Mutating a nanobody against a Methanoregula 4Fe-4S double cluster binding domain-containing protein

Target sequence: MIFAEDIINPVIRNYPCCAAWAIPVSSLATREREFFSRFFPASGTAIVLGYHIVTKDEWRWFLKEDGLHHCDADDRSKKICEEIANALGACGFRTDIVPYPGESGLQFRSVAEAAGAGRIGTNVFLLHPLWGPWIQLSVLATDAPSRYRPVCHAPVCTRCGECVLACPAGAIREDSFDGLRCRSYRAEKGEYIPAGPEKELRYCTICADVCPIGQRPWGAR

Starting nanobody, numbered sequentially along the chain: QVQLVESGGGLVQAGGSLRLSCAASGFTVSKYTMHWYRQAPGKEREWVAAIEARSGSTHYADSVKGRFTISRDNAKNTVYLQMNSLKPEDTAVYYCNVYLSFMDFDSDEYWGQGTQVTVSA

Computed backbone of the complex, before any changes:
């Protein structure tokens, strides 16, 4: 039997900035299982691609002609997802790239946590043990089986509270996140950077910047 | 500023038809996957149908396949649910739903206020 990991791992070896995980859909929480049953009913496996964000420029988000926001980390991740899908297809497996969360409604961080990529922290990022919050997530659906073995992961987040204290919107509490409050605060400052190139999104990273896990990809600027 | 407003509900006899509308403002419906859900008295909210961003591919719960059709009119920024061959079991408040996000963790779920559909035996 050929497993998804046997096909994915050779592709990922070409990309030191990336890691991949596979998990059976049956091992996901209920909401995520229902997503796959609705949109990818023939696919029994979810694949997570993590792209390590190491430079400021690759995390700048721009409104493009398709009406969606893109950054280089996301665009490069999608090309790597296409390579993974092509490699699985060459072995006879059906594979689809799951649309971006705003289009699909799937919380990629929830799939990634279940797959063992990291743990969700107080700042609501998926925290990779080494990269911290500096990971761009992508998800694929495939009918290739997974070698998944449940792993008991220690928490990654130290519950230090730095993100709670630093959030300018007061949107983060120890036990909860107010996404509407976060979005409303950002909307009040203007959706786009006024003096930047064309349509660069004003992207808040304060709760990730203060997180002690991982290495911030840019300096104090 | 994001708003979803459902309309078109009402009382109808079994075997009848209704068309629900979800008028959206504050975003472009064709750029996001739009959903219909329903909630019958005393039951959990249940997913009914979806129309995918851009492609317009449609998906249905098994209980409504072949009877319900989701569609959209991009010029009116409106999503529809055509409900045919209605059954008393379809009696529920019907809700329009969308996730809006620039990032994975920044996904917010938006709901309309709902429209009542009552199917008499």
């Amino acid at each position: 039997m050929i497993f998804a990991e046997d096909i994915i791992n050779p592709v990922i070896r070409n990309y030191p900035c990336c890691a991949a995980w596979a998990i059976p859909v049956s091992s996901l929480a209920t909401r995520e299982r229902e997503f796959f049953s609705r949109f990818f009913p023939a696919s029994g496996t979810a694949i997570v691609l993590g792209y390590h964000i190491v430079t400021k420029d690759e995390w700048r988000w721009f409104l493009k002609e398709d009406g969606l926001h893109h950054c280089d980390a996301d665009d490069r991740s999608k090309k790597i997802c296409e390579e993974i899908a092509n490699a699985l297809g060459a072995c006879g497996f059906r594979t689809d790239i799951v649309p971006y969360p705003g289009e699909s409604g799937l919380q990629f961080r929830s799939v990634a946590e279940a797959a063992g990529a990291g743990r969700i922290g107080t700042n609501v990022f998926l925290l990779h043990p080494l990269w911290g919050p500096w990971i761009q997530l992508s998800v694929l659906a495939t009918d290739a089986p997974s070698r998944y073995r449940p792993v008991c992961h220690a928490p990654v987040c130290t519950r230090c509270g730095e993100c709670v204290l630093a959030c300018p919107a007061g949107a983060i509490r120890e036990d909860s996140f107010d996404g509407l409050r976060c979005r409303s605060y950002r909307a009040e400052k203007g959706e786009y950077i006024p003096a930047g190139p064309e349509k660069e999104l004003r992207y808040c990273t304060i709760c990730a910047d203060v997180c002690p896990i991982g290495q911030r990809p840019w300096g104090a600027r | 500023q994001v708003q979803l407003v459902e309309s078109g509900g009402g009382l109808v006899q079994a075997g009848g038809s209704l068309r629900l509308s979800c008028a959206a403002s504050g975003f472009t419906v064709s750029k996001y996957t739009m959903h219909w859900y329903r909630q019958a008295p005393g039951k959990e909210r249940e997913w009914v149908a979806a129309i995918e961003a851009r492609s317009g591919s449609t998906h249905y719960a098994d209980s409504v396949k072949g009877r319900f059709t989701i569609s959209r009119d991009n010029a009116k920024n409106t999503v529809y649910l055509q409900m045919n061959s209605l059954k008393p079991e379809d009696t529920a408040v019907y809700y329009c739903n969308v996730y809006l996000s620039f990032m994975d963790f920044d996904s917010d779920e938006y709901w309309g206020q709902g429209t009542q559909v009552t199917v008499s035996a």

All structures and outcomes here come from computational predictions of the binding interface, not from measurements.

1. What is the predicted effect of R54N on binding? Result: Strongly negative, so the starting design remains the reference. The binder's Arg54, in CDR2, hydrogen-bonds to the backbone of target Asp66 and rests against target Leu68. With asparagine, no reliable complex emerges, perhaps because the shorter, neutral side chain cannot reach these partners.

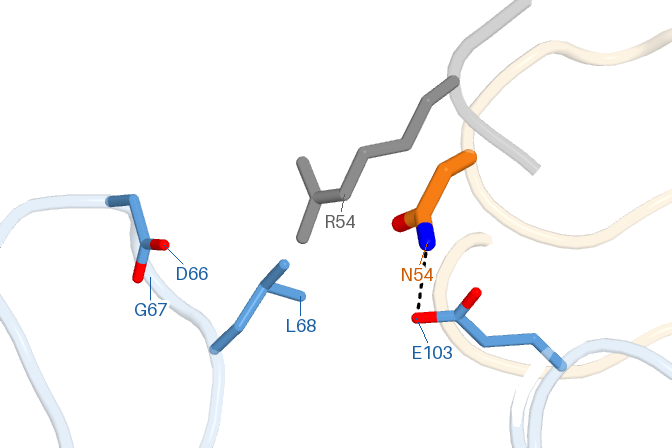
R54N near target Asp66, Leu68 and Glu103, with the old side chain gray, the new one orange and target residues blue, as in every close-up. Only one of the repeated predictions is pictured each time, with dashes for its possible hydrogen bonds; only those that persist from model to model count as bonds in the text.

2. Is Y32T+Y99Q+F105R modelled as a stronger binder than the reference, or a weaker one? Result: Stronger, and it becomes the reference. In CDR1, Thr32 only grazes target Gly102 and Glu103, where tyrosine lay against Gly102. In CDR3, Gln99 keeps the hydrogen bond to target Arg31 and adds one to the backbone of target Gly105.

The binder's Arg105 retains phenylalanine's packing on target Phe125, reaches Phe177, and hydrogen-bonds to the Asn123 backbone and, through its own backbone, to Arg109. Nearby, binder Asp106 trades salt bridges with target Arg183 and Arg186 for one with Arg109. This mutant alone cannot divide the credit among its swaps.

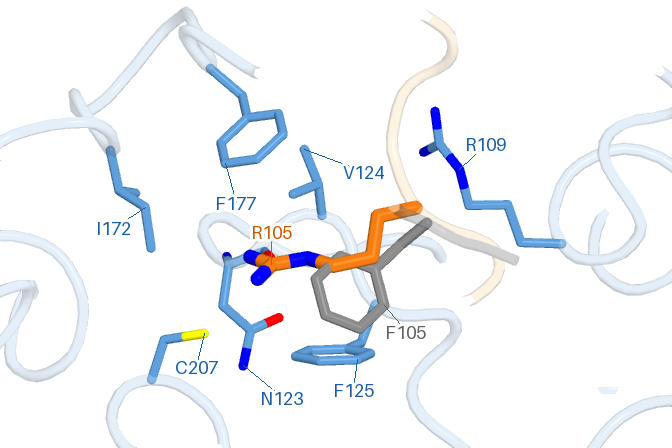
F105R among target Arg109, Asn123, Val124, Phe125 and Phe177.

3. What is the call on R105S: keep, cut or indifferent? Result: Cut; predicted binding worsens. Binder Ser105 merely brushes target Arg109 and Phe177, giving up arginine's packing on Phe125 and its hydrogen bond to the Asn123 backbone. This part of the target seems to need a large side chain to fill it.

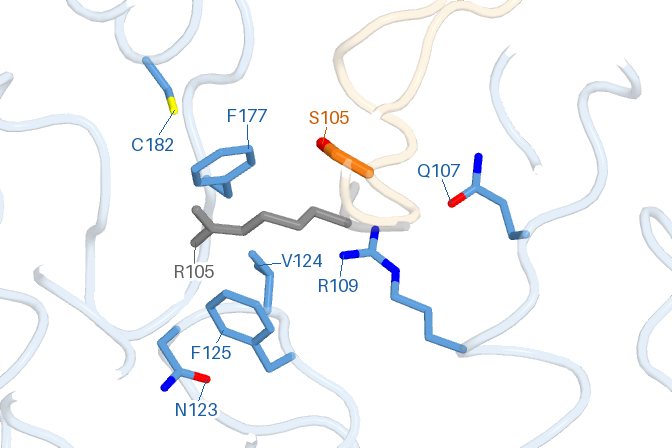
R105S beside target Arg109, Asn123, Phe125 and Phe177.

4. Is R105G predicted to strengthen or weaken binding? Result: To weaken it greatly, with no dependable pose. Glycine removes the whole binder side chain that lay against target Phe125 and Phe177. It also makes the backbone more flexible, which may explain why it fares worse than serine.

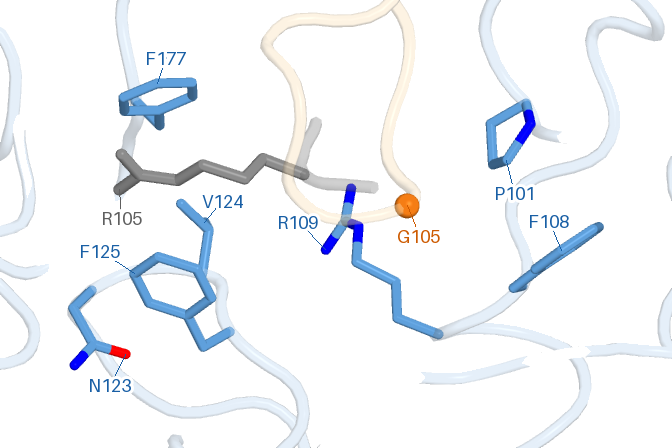
R105G laid onto the reference pose, near target Asn123, Phe125 and Phe177.

5. What does R54K do to predicted binding? Result: The effect is strongly negative. In the current reference, binder Arg54 leans on target Leu68 and forms a salt bridge with Glu103. Lysine preserves the charge, yet the mutant finds no convincing placement. Since asparagine also does poorly, the site may depend on arginine's long reach and flat guanidinium group.

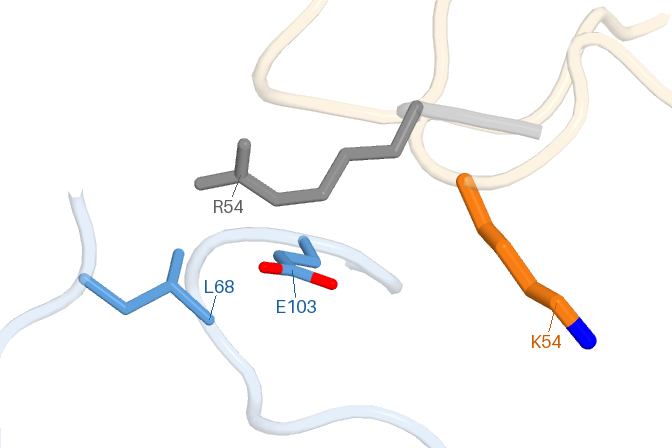
R54K laid onto the reference pose, beside target Leu68 and Glu103.

6. Which better describes F102L, a stronger predicted binder or a weaker one? Result: A much weaker one, whose docking is uncertain. The binder's Phe102, in CDR3, lies against target Arg183. An aromatic face can interact favorably with arginine in a way leucine cannot, so hydrophobicity alone is probably not enough here.

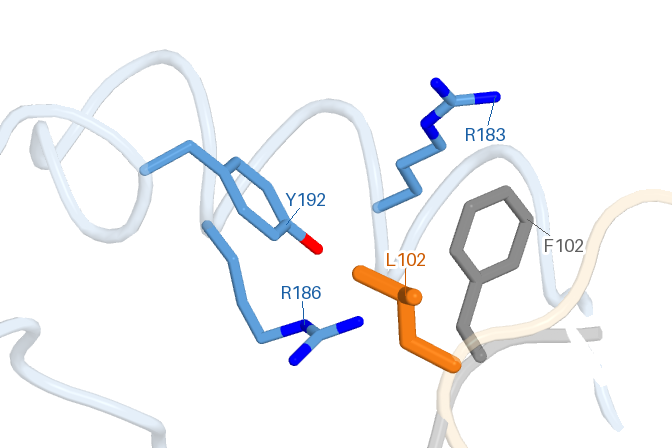
F102L laid onto the reference pose, near target Arg183, Arg186 and Tyr192.

7. Should D104S be kept or cut? Result: Cut; predicted binding falls steeply and no trustworthy pose remains. Binder Asp104 nestles against target Pro101, Phe108 and Arg109, and hydrogen-bonds to the backbone of the latter two, which lie in a helix. A carboxylate is well suited to exposed backbone NH groups, and serine's short, neutral hydroxyl is apparently a poor substitute.

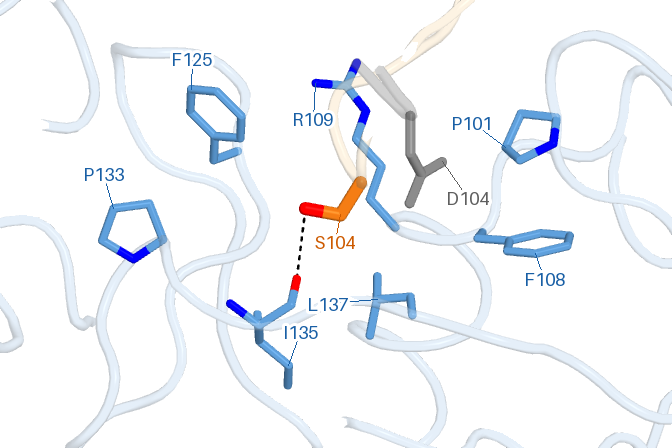
D104S with target Pro101, Phe108 and Arg109.

8. Is D104A expected to strengthen or weaken binding? Result: To weaken it sharply, again without a settled complex. Alanine's methyl group cannot hydrogen-bond to the backbone of target Phe108 and Arg109 at all. Together with serine, it suggests that being small enough to fit does not replace the binder's carboxylate.

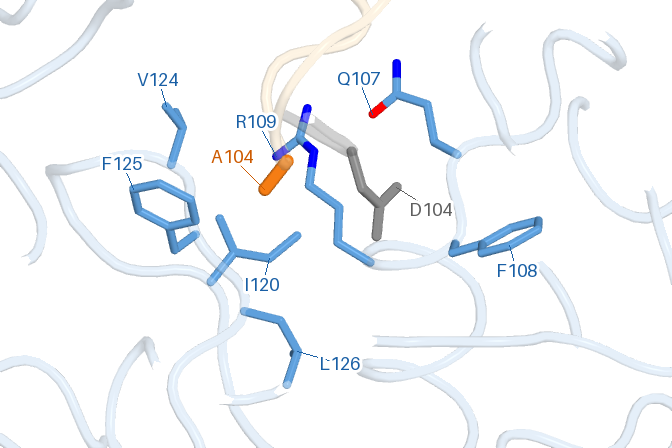
D104A laid onto the reference pose, near target Gln107, Phe108 and Arg109.

9. What is the computed effect of E109T on binding? Result: Strongly negative. The binder's Glu109, late in CDR3, forms a salt bridge with target Arg31, while the threonine mutant cannot be placed with confidence. Threonine is shorter and uncharged, so losing that pairing is a plausible cause.

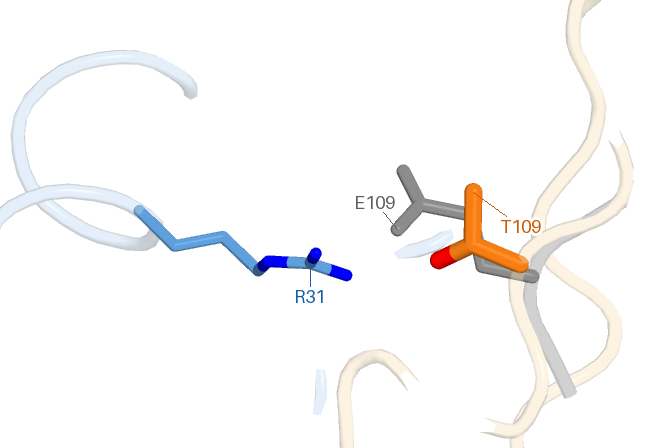
E109T laid onto the reference pose, next to target Arg31.

10. Does M103I come out as a stronger or a weaker predicted binder? Result: Far weaker, with no credible binding pose. Binder Met103 rests on target Tyr203. Both methionine and isoleucine are hydrophobic, but methionine is slender and flexible, whereas isoleucine branches next to the backbone. Shape may be the issue, though the contacts do not settle it.

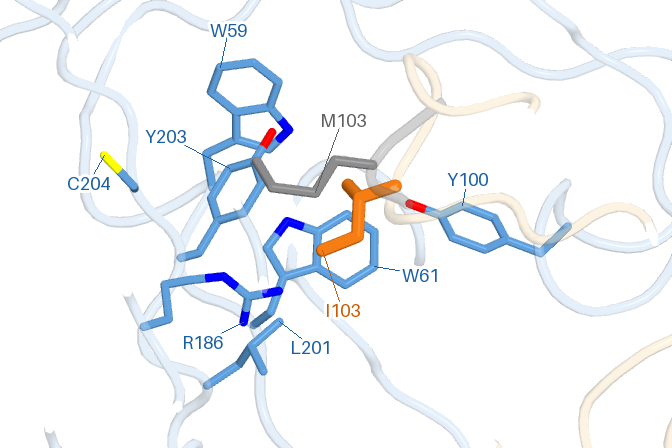
M103I among target Trp61, Leu201 and Tyr203.

11. What about T33Q: keep, cut or indifferent? Result: Cut; predicted binding is much worse and the pose is unresolved. The binder's Thr33, in CDR1, touches target Phe39 and hydrogen-bonds to the Glu103 backbone through both its side chain and its main chain. So close an approach probably leaves little room for the longer glutamine.

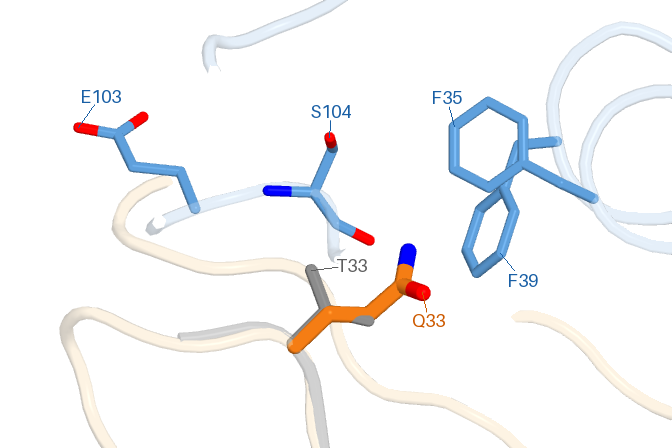
T33Q laid onto the reference pose, near target Phe39, Glu103 and Ser104.

12. Is T32Y predicted to strengthen or weaken binding? Result: To weaken it, so threonine stays. The restored tyrosine lies against target Gly102 again, but binder Arg54 loses its packing on target Glu103, and binder Asp106 loses its salt bridge to target Arg109. This reversal isolates one swap from the second mutant and shows that Thr32 helps in this background, perhaps by letting the other loops settle better.

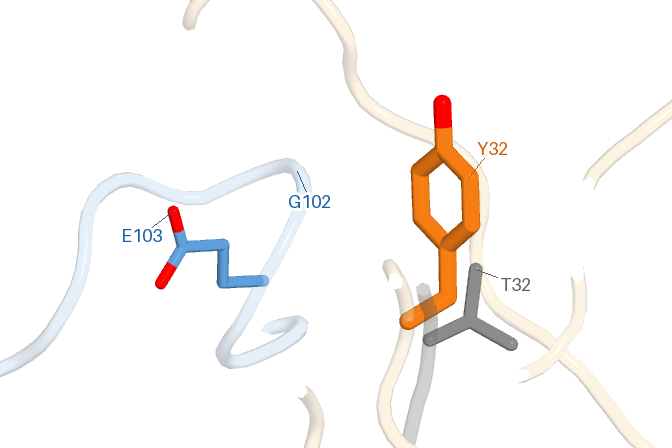
T32Y beside target Gly102 and Glu103.

13. How does R105E+D108N+Y110G affect predicted binding? Result: Very negatively, leaving no reliable complex. The mutant reverses the charge of binder Arg105, which packs on target Phe125 and Phe177. It neutralizes binder Asp108, which touches target Gly179 and hydrogen-bonds to the Leu180 backbone. It also strips the ring from binder Tyr110, which only skims Leu180. Any or all of these CDR3 swaps could be responsible.

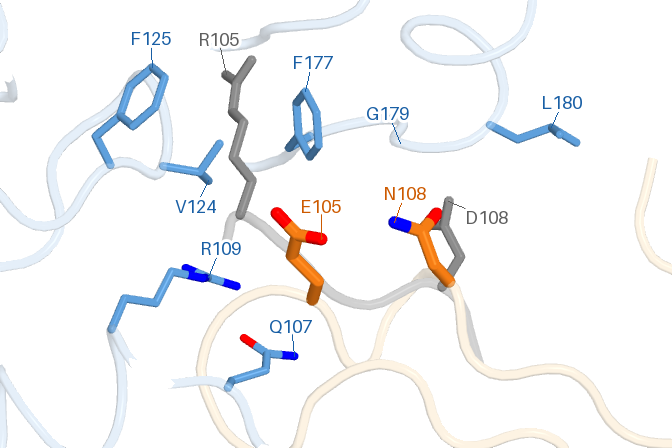
R105E and D108N laid onto the reference pose, near target Phe125, Phe177, Gly179 and Leu180.

14. Is D106W modelled as a stronger binder or a weaker one? Result: A much stronger one, and the new reference. Binder Asp106 had a salt bridge to target Arg109 and touched Phe177. Tryptophan gives up the charge pair and spreads over Phe177 and Gly179, while binder Thr32 gains a hydrogen bond to the backbone of target Gly102. Covering an aromatic ring and a glycine with a broad, flat side chain appears to be worth more than that salt bridge.

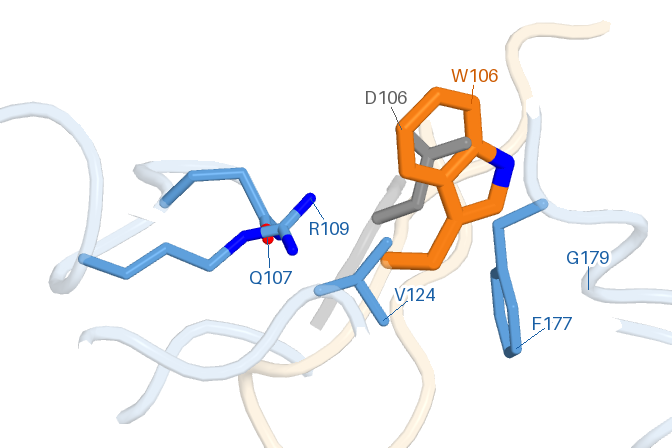
D106W with target Arg109, Phe177 and Gly179.

15. What is the call on S101V? Result: Keep; predicted binding improves, and this mutant becomes the reference. Binder Ser101 hydrogen-bonded to target Gln107 and the Pro101 backbone. Valine drops those bonds and fits against target Pro101, Gly105 and Gln107. Binder Arg105 also packs more fully on target Val124 and Phe177, although binder Met103 loses touch with target Trp61 and Leu201. Snug nonpolar packing seems to outweigh hydrogen bonds that water could also supply.

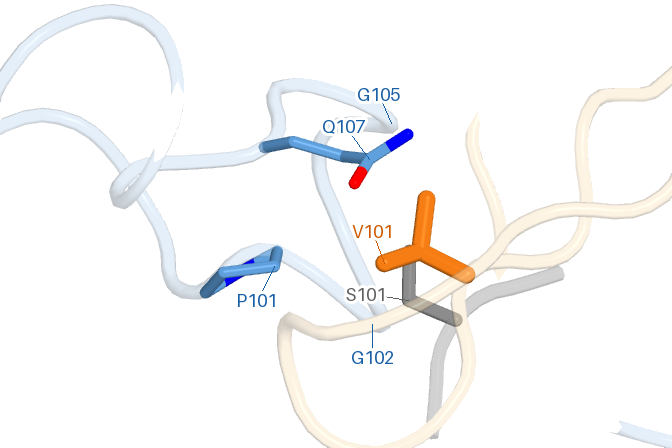
S101V against target Pro101, Gly105 and Gln107.

16. Is D104W expected to strengthen or weaken binding? Result: To weaken it greatly. Binder Trp104 lies against target Tyr203 instead of occupying aspartate's place by Pro101, Phe108 and Arg109. The hydrogen bonds to the target backbone there disappear, as does the bond from binder Arg105 to target Asn123. As with serine and alanine, the missing carboxylate is the likely problem, and added bulk does not compensate.

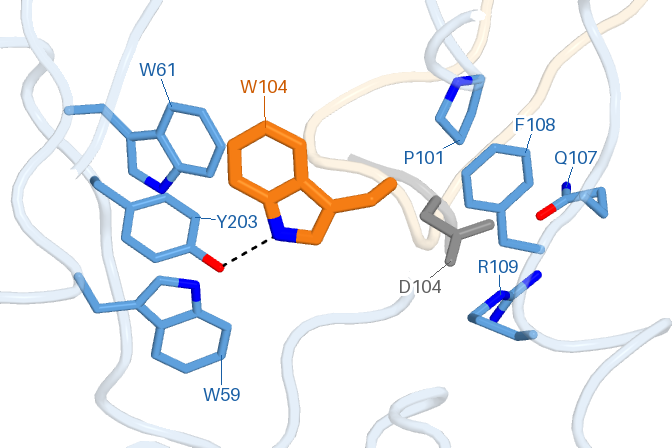
D104W with target Pro101, Phe108, Arg109 and Tyr203.

17. What is the predicted effect of D104Y+R105G+W106Y? Result: Strongly negative, with no convincing pose, so the reference stands. The binder loses the aspartate that holds the backbone of target Phe108 and Arg109, the arginine lying on Val124, Phe125 and Phe177, and the tryptophan covering Phe177 and Gly179. Earlier mutants make the first two swaps suspect, but the effect of Tyr106 cannot be separated from theirs.

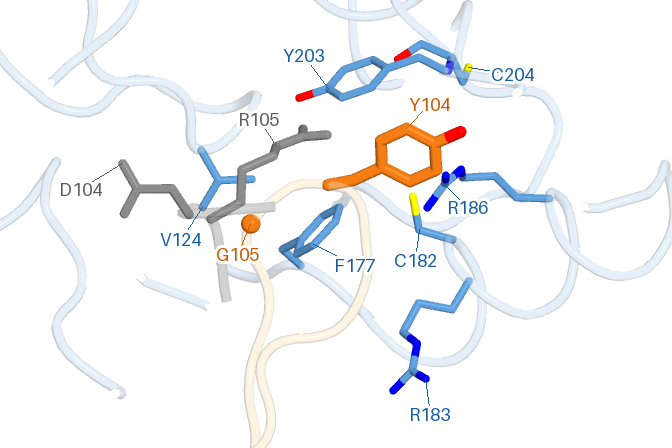
D104Y and R105G laid onto the reference pose, near target Val124, Phe177, Arg183 and Tyr203.

The best design overall comes from mutant 15 and carries Y32T+Y99Q+S101V+F105R+D106W. It is predicted to bind far better than the starting nanobody, with a confidently modelled interface.

Final sequence: QVQLVESGGGLVQAGGSLRLSCAASGFTVSKTTMHWYRQAPGKEREWVAAIEARSGSTHYADSVKGRFTISRDNAKNTVYLQMNSLKPEDTAVYYCNVQLVFMDRWSDEYWGQGTQVTVSA

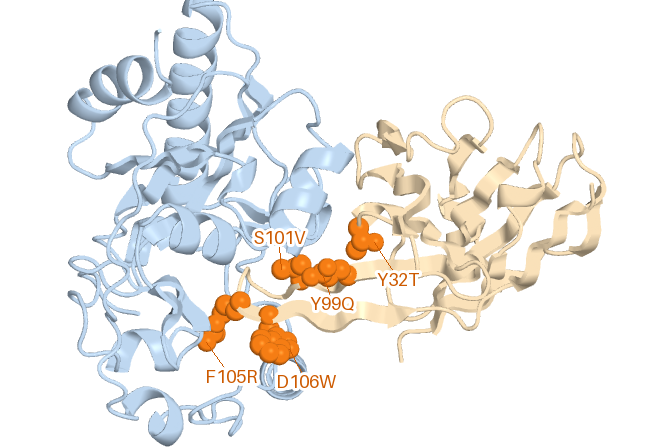
The whole final complex, with the target pale blue, the binder pale orange and the side chains that differ from the start as orange spheres.

So what does this target want from a binder? The predictions favor a CDR3 that pairs a polar anchor with close packing. The anchor is binder Asp104, whose carboxylate meets the backbone of target Phe108 and Arg109. Around it, they favor a small hydrophobic valine at binder position 101 against target Pro101, an aromatic ring at 102 against Arg183, methionine at 103 against Tyr203, a long arginine at 105 across Phe125 and Phe177, and tryptophan at 106 over Phe177 and Gly179. Binder Gln99 hydrogen-bonds to target Arg31, and glutamate is preferred to threonine at binder position 109.

Outside CDR3, the predictions favor compact threonines at binder positions 32 and 33, and arginine at 54 for target Leu68 and Glu103. Binder His35, Tyr37, Trp47, Ala50, Glu52 and His59 gather around target Arg38 and Phe39, though no mutant tests them.

They argue against replacing binder Asp104, shrinking position 105 or enlarging positions 32 and 33. They also warn against assuming that a similar residue will do, since lysine at 54, leucine at 102 and isoleucine at 103 each bring a large predicted loss.